The binder covers a mostly helical surface of the bacterial large ribosomal subunit protein uL22, where exposed hydrophobic side chains lie beside charged ones and an adjoining loop supplies an arginine.

Target sequence: MESKAIVRYVGITPRKVRLVSDLVRGKSITQALTILKFSTRKRTAKTISTLLESAMANAEQKGRIDVDNLFVKTLLVDQGPTLKRFTSRAKGQGMRILKKTSHISVVLEEK

The binder is a nanobody (VHH), which starts as: AVQLQASGGGFVQPGGSLRLSCAASGFTSRISYDNWFRQAPGKEREFVSEIMGLSGITYYADSVKGRFTISRDNSKNTVYLQMNSLRAEDTATYYCAKRVFNYKTGKIETYWGQGTQVTVSS

The predicted pose of the binder on its target:
């Protein structure tokens, strides 16, 4: 059994996301959640944890699952579009800022 | 300390109803799976029902489908089993169980409540 989830247009650069996602790829779900809970990169870890929980909820909808046997089969980080944002008047200047985004997808598999 | 306390059992005539409760204390994770099992004398403990903590999806043994309903009140940390149309074969000790993720240990841990007796007899 496989379960999938995706989040698009995440306001974290792909490089920053990959620093955390590389630590949890291939891990059991319990190991992955523990790594993320204690990560110093809290914003990124929260984003990935929420994605993993979404995939777990999707797995529950397909049938009764054994959480002890779920693992992170695939965890992909793709570059999303670069968004143009207009900041308020920091230091009296209005500026257009380019902000990279990410698309993150996960596949969980039950052994 | 983590505790599960099952209650609500009793003596009832066939066709009657009972509502079991399983009160939980000391649990902090929302990643949990709450179960009812039962064991009749001389038999193995058997699955009755499950409610999943993330989705709230429910499952039932075939022998109780349509008669039993599991539910959960998160504000009271309590899981219920509404048992209707009871039959003599439902006579058993009923146990609640909670499989919960513990972030401190990094493990899914199973906790069992004390049993509550349900007796269905004329």
């Amino acid at each position: 059994m496989e379960s999938k989830a995706i989040v698009r247009y995440v306001g974290i650069t792909p490089r920053k996301v990959r620093l955390v996602s590389d630590l949890v790829r291939g891990k059991s779900i319990t190991q992955a959640l523990t790594i993320l809970k204690f990560s110093t990169r809290k914003r990124t870890a929260k984003t990935i944890s929420t994605l993993l929980e979404s995939a777990m909820a999707n797995a529950e909808q397909k049938g009764r699952i054994d959480v002890d046997n779920l693992f992170v089969k695939t965890l992909l980080v793709d570059q999303g579009p670069t968004l143009k944002r207009f900041t308020s008047r920091a230091k009296g200047q209005g500026m257009r800022i380019l902000k990279k985004t990410s698309h993150i997808s996960v596949v969980l598999e039950e052994k | 300390a983590v505790q599960l306390q099952a209650s609500g059992g009793g003596f009832v005539q066939p066709g009657g109803s009972l509502r079991l409760s399983c009160a939980a204390s000391g649990f902090t994770s929302r990643i949990s799976y709450d179960n009812w099992f039962r064991q009749a004398p001389g038999k193995e403990r058997e699955f009755v029902s499950e409610i999943m903590g993330l989705s709230g999806i429910t499952y039932y043994a075939d022998s109780v489908k349509g008669r039993f309903t599991i539910s959960r009140d998160n504000s009271k940390n309590t899981v219920y089993l509404q048992m209707n149309s009871l039959r003599a074969e439902d006579t058993a000790t009923y146990y609640c169980a909670k499989r919960v993720f513990n972030y401190k240990t990094g493990k899914i841990e199973t906790y069992w409540g004390q049993g509550t007796q349900v007796t269905v007899s004329s």

Numbering runs sequentially along each chain, not by an antibody scheme. All structures and effects on binding described here are computed predictions, not laboratory measurements.

At the start, the binder's CDR1 and CDR2 loops surround target Glu60 and form salt bridges to target Glu53 and Arg64, while CDR3 lies over target Thr30, Leu33 and Lys37. Every mutation is in the binder, and each variant is built on the best design so far, called the template.

What does Ser55Asn in CDR2 do?

Result: The modelled interaction gets weaker. Ser55 sits against target Glu60, with both side-chain and backbone hydrogen bonds, whereas the variant cannot be placed reliably. The longer amide may not suit that close fit.

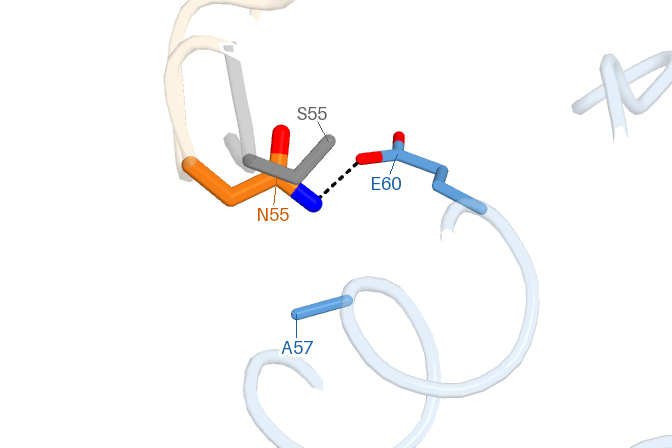
Ser55Asn near target Ala57 and Glu60, with the old side chain gray, the new one orange and target residues blue. Only one of the repeated predictions is pictured each time, with dashes for its possible hydrogen bonds; some don't hold up in repeat predictions, and the text doesn't count them.

How does Tyr33Thr in CDR1 fare with Ser55Ala and Ile57Lys in CDR2?

Result: This variant underperforms in silico, with no dependable binding geometry. In the template, Tyr33 and Ser55 hydrogen-bond to target Glu60, and Ile57 rests on target Gln61. Threonine probably cannot reach the glutamate and alanine has no hydroxyl, though no single mutation can be blamed.

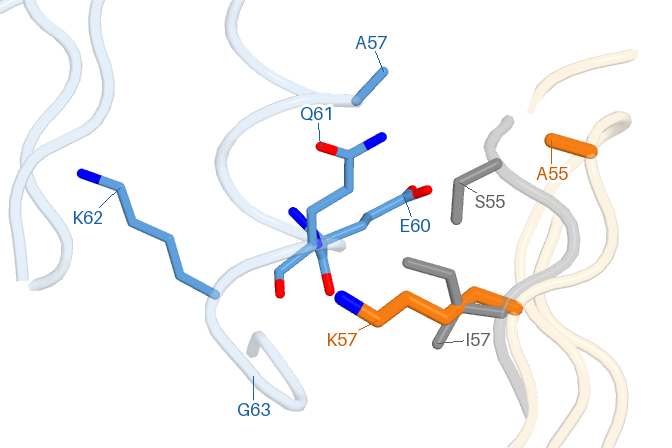
Ser55Ala and Ile57Lys, overlaid on the template's pose, near target Ala57, Glu60 and Gln61.

What happens with Phe101Leu in CDR3?

Result: The modelled interaction gets much stronger, and this variant becomes the template. Leucine meets target Thr30 and Leu33, just as phenylalanine does. Elsewhere, binder Ile31 gains contact with target Glu53, binder Leu54 trades its packing against target Glu60 for Glu53 and Ala57, and binder Tyr59 loses its hydrogen bond to the Glu60 backbone. The smaller hydrophobic side chain may let the whole nanobody settle more comfortably.

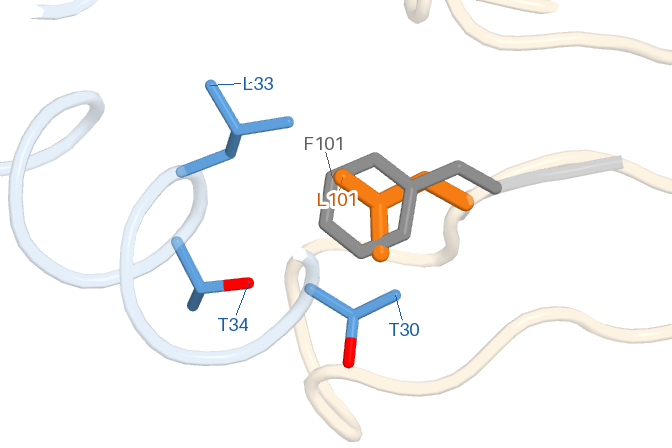
Phe101Leu beside target Thr30, Leu33 and Thr34.

What about Gly53His in CDR2 together with Tyr103Phe in CDR3?

Result: The pair underperforms badly in silico. Template Gly53 only grazes target Glu60, while Tyr103 lies across target Thr34, Lys37 and Phe38. The variant's placement is uncertain, so the contacts cannot show whether the added imidazole or the missing hydroxyl matters more.

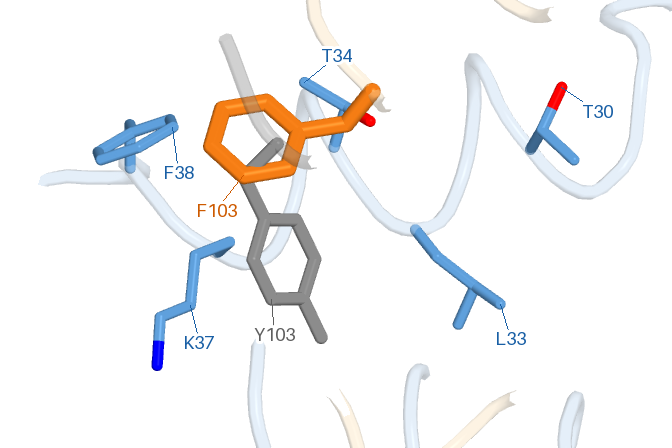
Tyr103Phe, superimposed on the template's pose, with target Thr34, Lys37 and Phe38.

How do Gly53Gln and Gly56Arg in CDR2 combine with Ile108Asn in CDR3?

Result: The modelled interaction is far weaker, and no convincing complex emerges. Both template glycines skim target Glu60, and Ile108 touches target Thr30 and Val67. A polar amide may suit that patch poorly, and replacing the glycines could strain the CDR2 turn.

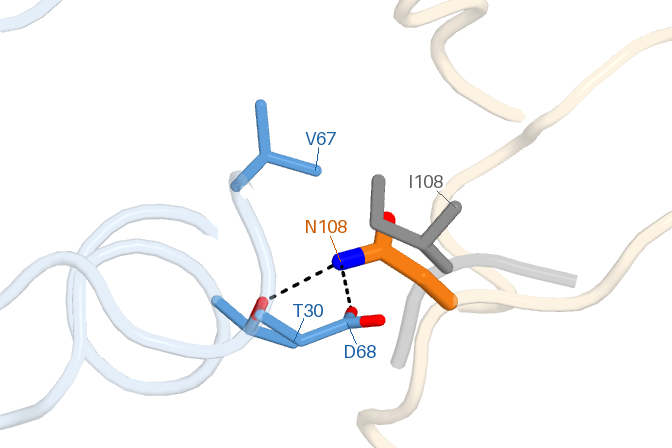
Ile108Asn near target Thr30, Val67 and Asp68.

What follows from Tyr33Trp in CDR1 plus Leu54Phe and Tyr59His in CDR2?

Result: Together they weaken the modelled interaction. Trp33 keeps a hydrogen bond to target Glu60, and Phe54 still covers target Glu53, Met56 and Ala57. His59 stays against target Arg64 but lacks tyrosine's hydrogen bond to its backbone and the contact with target Gly63. The salt bridge from binder Arg30 to target Glu53 also disappears. These losses plausibly outweigh anything the larger rings add.

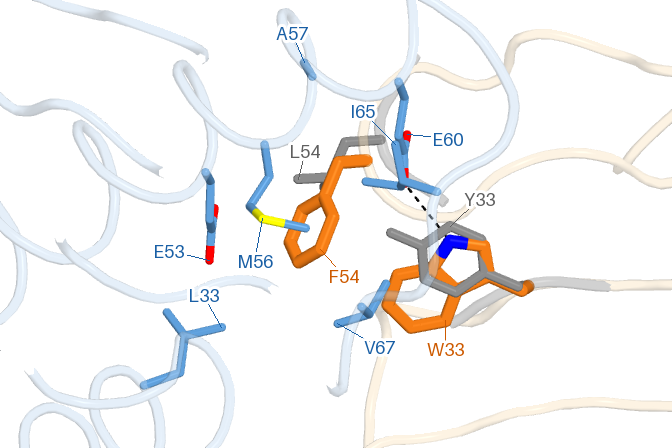
Leu54Phe and Tyr33Trp among target Glu53, Met56, Glu60 and Val67.

What if Glu50His and Leu54Pro in CDR2 join Leu101His in CDR3?

Result: In silico, the variant falls far below the template and has no trustworthy pose. It gives up the carboxylate that pairs with target Arg64, along with the leucines that cover target Met56 and Leu33. Proline could also distort CDR2, so any of the three may contribute.

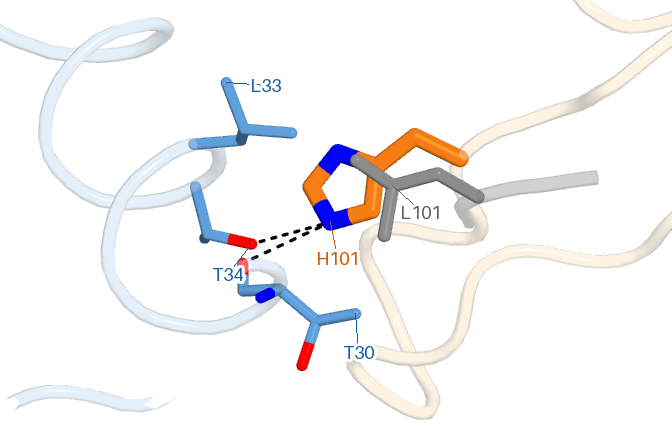
Leu101His beside target Thr30, Leu33 and Thr34.

How does the binder respond to Ser55His in CDR2 and Tyr103Leu in CDR3?

Result: Its modelled interaction gets much weaker, leaving its position on the target unresolved. Histidine may be too bulky for serine's place against target Glu60, and leucine may cover target Thr34, Lys37 and Phe38 less well than tyrosine's broad ring.

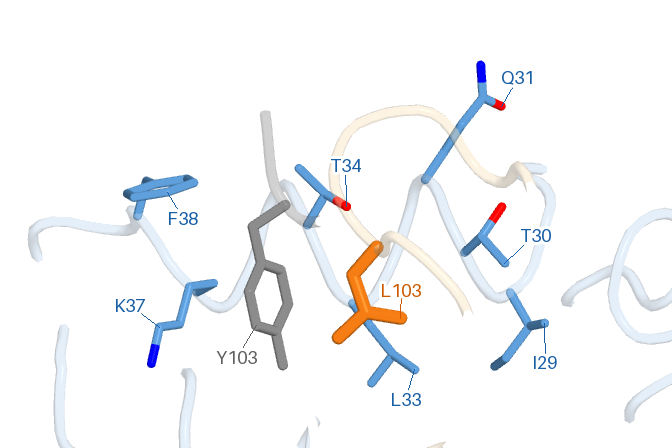
Tyr103Leu, laid onto the template's pose, near target Thr34, Lys37 and Phe38.

What is the effect of Arg99Asn in CDR3?

Result: This single mutation underperforms by a wide margin in silico and yields no reliable pose. Arg99 only brushes target Asp68, so direct contacts do not explain the drop. Arginine might support the shape of CDR3 or attract the aspartate from a distance.

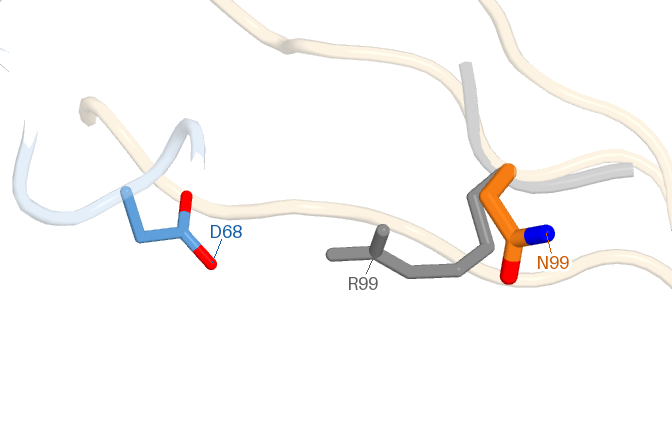
Arg99Asn, overlaid on the template's pose, with target Asp68.

What do Arg30His, Ile31Leu and Tyr33Thr, all in CDR1, do together?

Result: The modelled interaction becomes far weaker, with no well-defined complex. In the template, Arg30 pairs with target Glu53, Ile31 touches target Leu33 and Glu53, and Tyr33 reaches target Glu60 and Val67. A mostly neutral histidine and a short threonine probably cannot maintain those polar links.

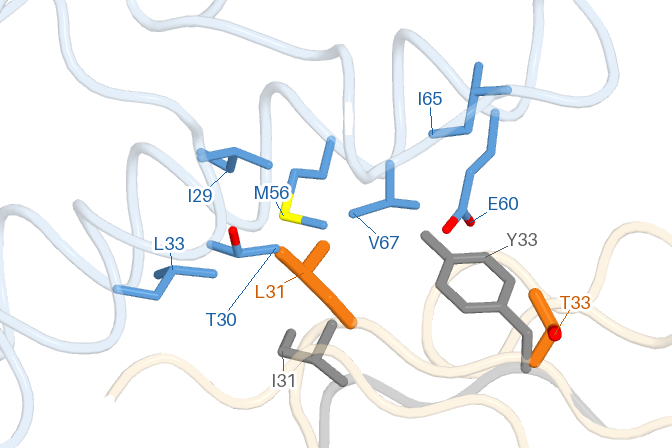
Ile31Leu and Tyr33Thr, superimposed on the template's pose, near target Leu33, Met56, Glu60 and Val67.

How do Met52Phe and Ser55Met in CDR2 fare?

Result: They underperform heavily in silico, and the variant cannot be positioned with confidence. Template Met52 lies against target Glu60 and Arg64, and Ser55 hydrogen-bonds to that same glutamate. Larger side chains may crowd it, and methionine offers no hydroxyl.

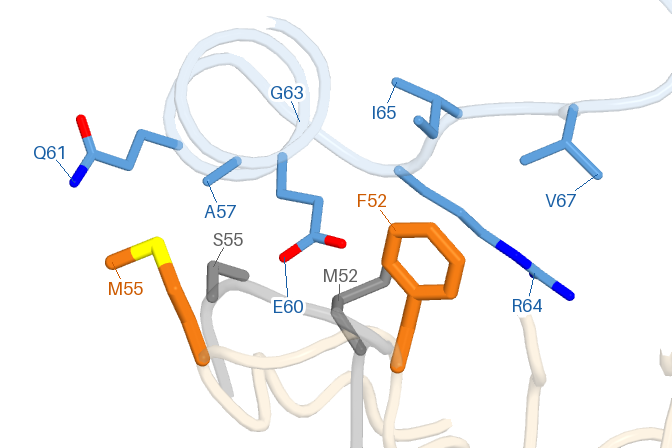
Met52Phe and Ser55Met around target Glu60, Gln61 and Arg64.

What comes of Ile31Val in CDR1 with Ile57Lys in CDR2?

Result: The variant outperforms the template in silico, and both mutations are carried forward. Val31 touches target Met56 instead of Leu33 and Glu53. Lys57 keeps the contact with target Gln61 and adds a hydrogen bond to its backbone, while binder Ser55 now meets Gln61 too. Binder Met52 lets go of target Arg64, and binder Leu54 loses a backbone hydrogen bond to target Glu60. The new contacts apparently compensate, but neither mutation is tested alone.

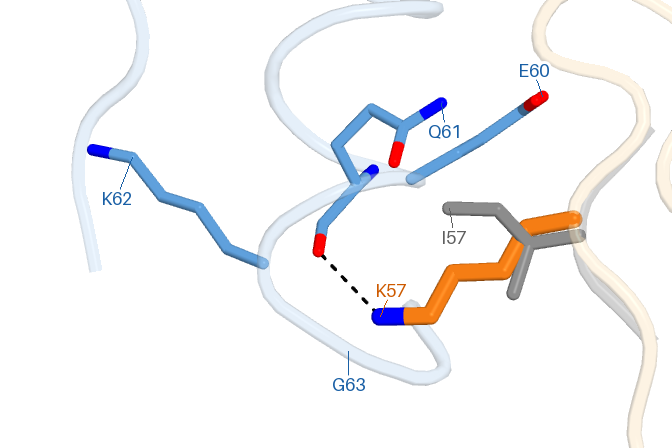
Ile57Lys alongside target Glu60, Gln61, Lys62 and Gly63.

What happens when Val31Ile in CDR1 and Lys57Ile in CDR2 accompany Tyr103Leu in CDR3?

Result: The modelled interaction weakens sharply, and no credible pose remains. The first two mutations undo the previous step, and the third removes the ring lying on target Thr34, Lys37 and Phe38. Because the loss exceeds the previous gain, Tyr103Leu probably carries a cost of its own.

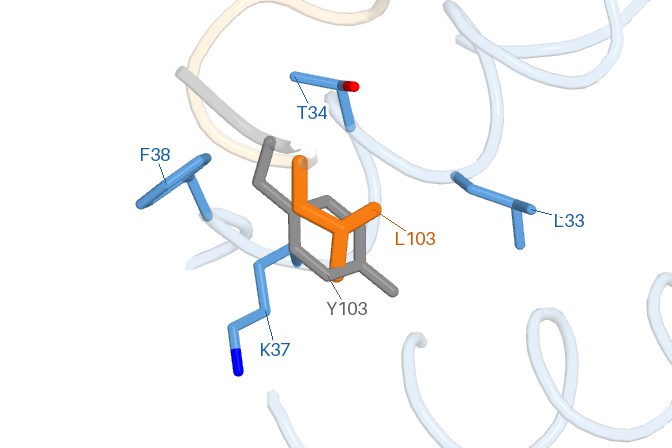
Tyr103Leu beside target Leu33, Thr34, Lys37 and Phe38.

What about Met52His, Ser55Leu and Lys57Gln, all in CDR2?

Result: This combination greatly underperforms in silico, and the nanobody docks differently. The template's residues gather at target Glu60 and Gln61. Now His52 hydrogen-bonds to target Glu53, Leu55 meets target Ile29, Met56 and Val67, and Gln57 touches target Thr30. Losing serine's hold on Glu60 may help drive the shift.

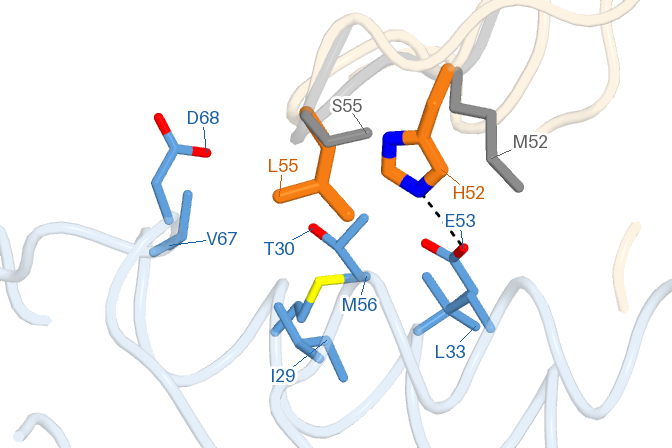
Ser55Leu and Met52His, with the template laid onto the variant's pose, near target Ile29, Glu53, Met56 and Val67.

How do Met52Ala and Gly53Leu in CDR2 fare with Ile108Leu in CDR3?

Result: The modelled interaction gets stronger, making this the new template. Ala52 retains little of methionine's contact with target Glu60, Leu53 has no consistent partner, and Leu108 keeps target Val67 but leaves Thr30. Binder Arg30 now packs against target Glu53, and binder Tyr59 regains its hydrogen bond to the Glu60 backbone, while binder Lys57 loses its bond to target Gln61. The mutated residues' own contacts do not explain the gain, which may come from a resettling of CDR2.

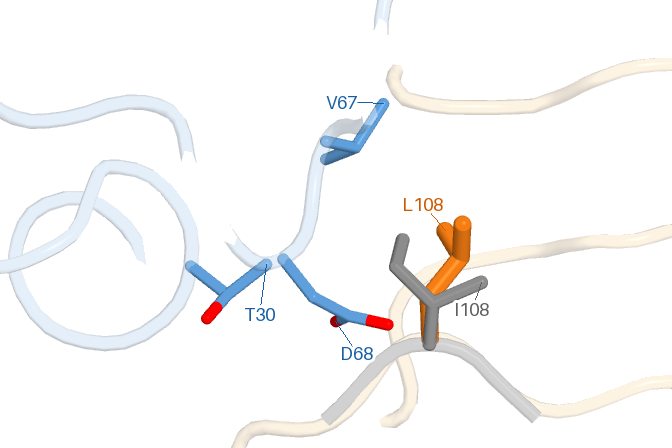
Ile108Leu near target Thr30, Val67 and Asp68.

What does Gly106Ser in CDR3 do?

Result: The modelled interaction is essentially unchanged, so the template keeps glycine. Serine preserves the backbone hydrogen bond to target Thr30, touches target Gln31 and adds a hydrogen bond to target Thr34. Such a bond may do little more than replace one to water.

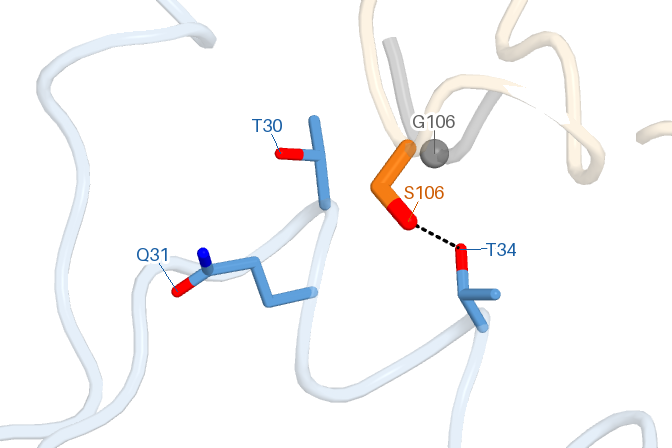
Gly106Ser beside target Thr30, Gln31 and Thr34.

The best design overall carries Ile31Val, Met52Ala, Gly53Leu, Ile57Lys, Phe101Leu and Ile108Leu. It far outperforms the starting nanobody in silico, and its interface is predicted with confidence.

Final sequence: AVQLQASGGGFVQPGGSLRLSCAASGFTSRVSYDNWFRQAPGKEREFVSEIALLSGKTYYADSVKGRFTISRDNSKNTVYLQMNSLRAEDTATYYCAKRVLNYKTGKLETYWGQGTQVTVSS

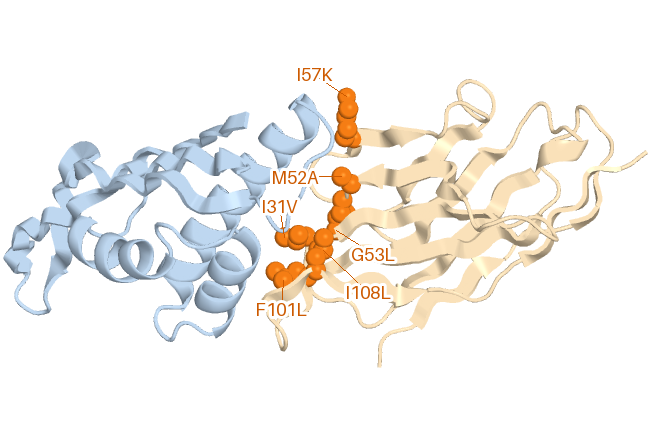
The whole final complex, with the target pale blue, the binder pale orange and side chains that differ from the start as orange spheres.

Against this target, the predictions favor a binder that surrounds target Glu60 with hydrogen bonds, using Tyr33, a small Ser55 and a Tyr59 long enough to reach the target's backbone. On either side, binder Arg30 pairs with target Glu53, and binder Glu50 pairs with target Arg64, which also rests against framework Phe47.

They also favor moderately sized aliphatic side chains for packing, most clearly Leu101 on target Thr30 and Leu33. Binder Val31 and Leu54 cover target Met56, and Leu108 covers target Val67, though these positions are tested only in combination. Binder position 103 appears to prefer tyrosine, and Arg99 is worth keeping despite its scant contact. Positions 52, 53 and 106 allow some latitude.

The changes to avoid, by these predictions, are replacing Ser55, shortening Tyr33, removing the salt bridges and putting polar side chains at binder positions 101 or 108. Apart from Ser55Asn, those warnings rest on variants with several mutations at once.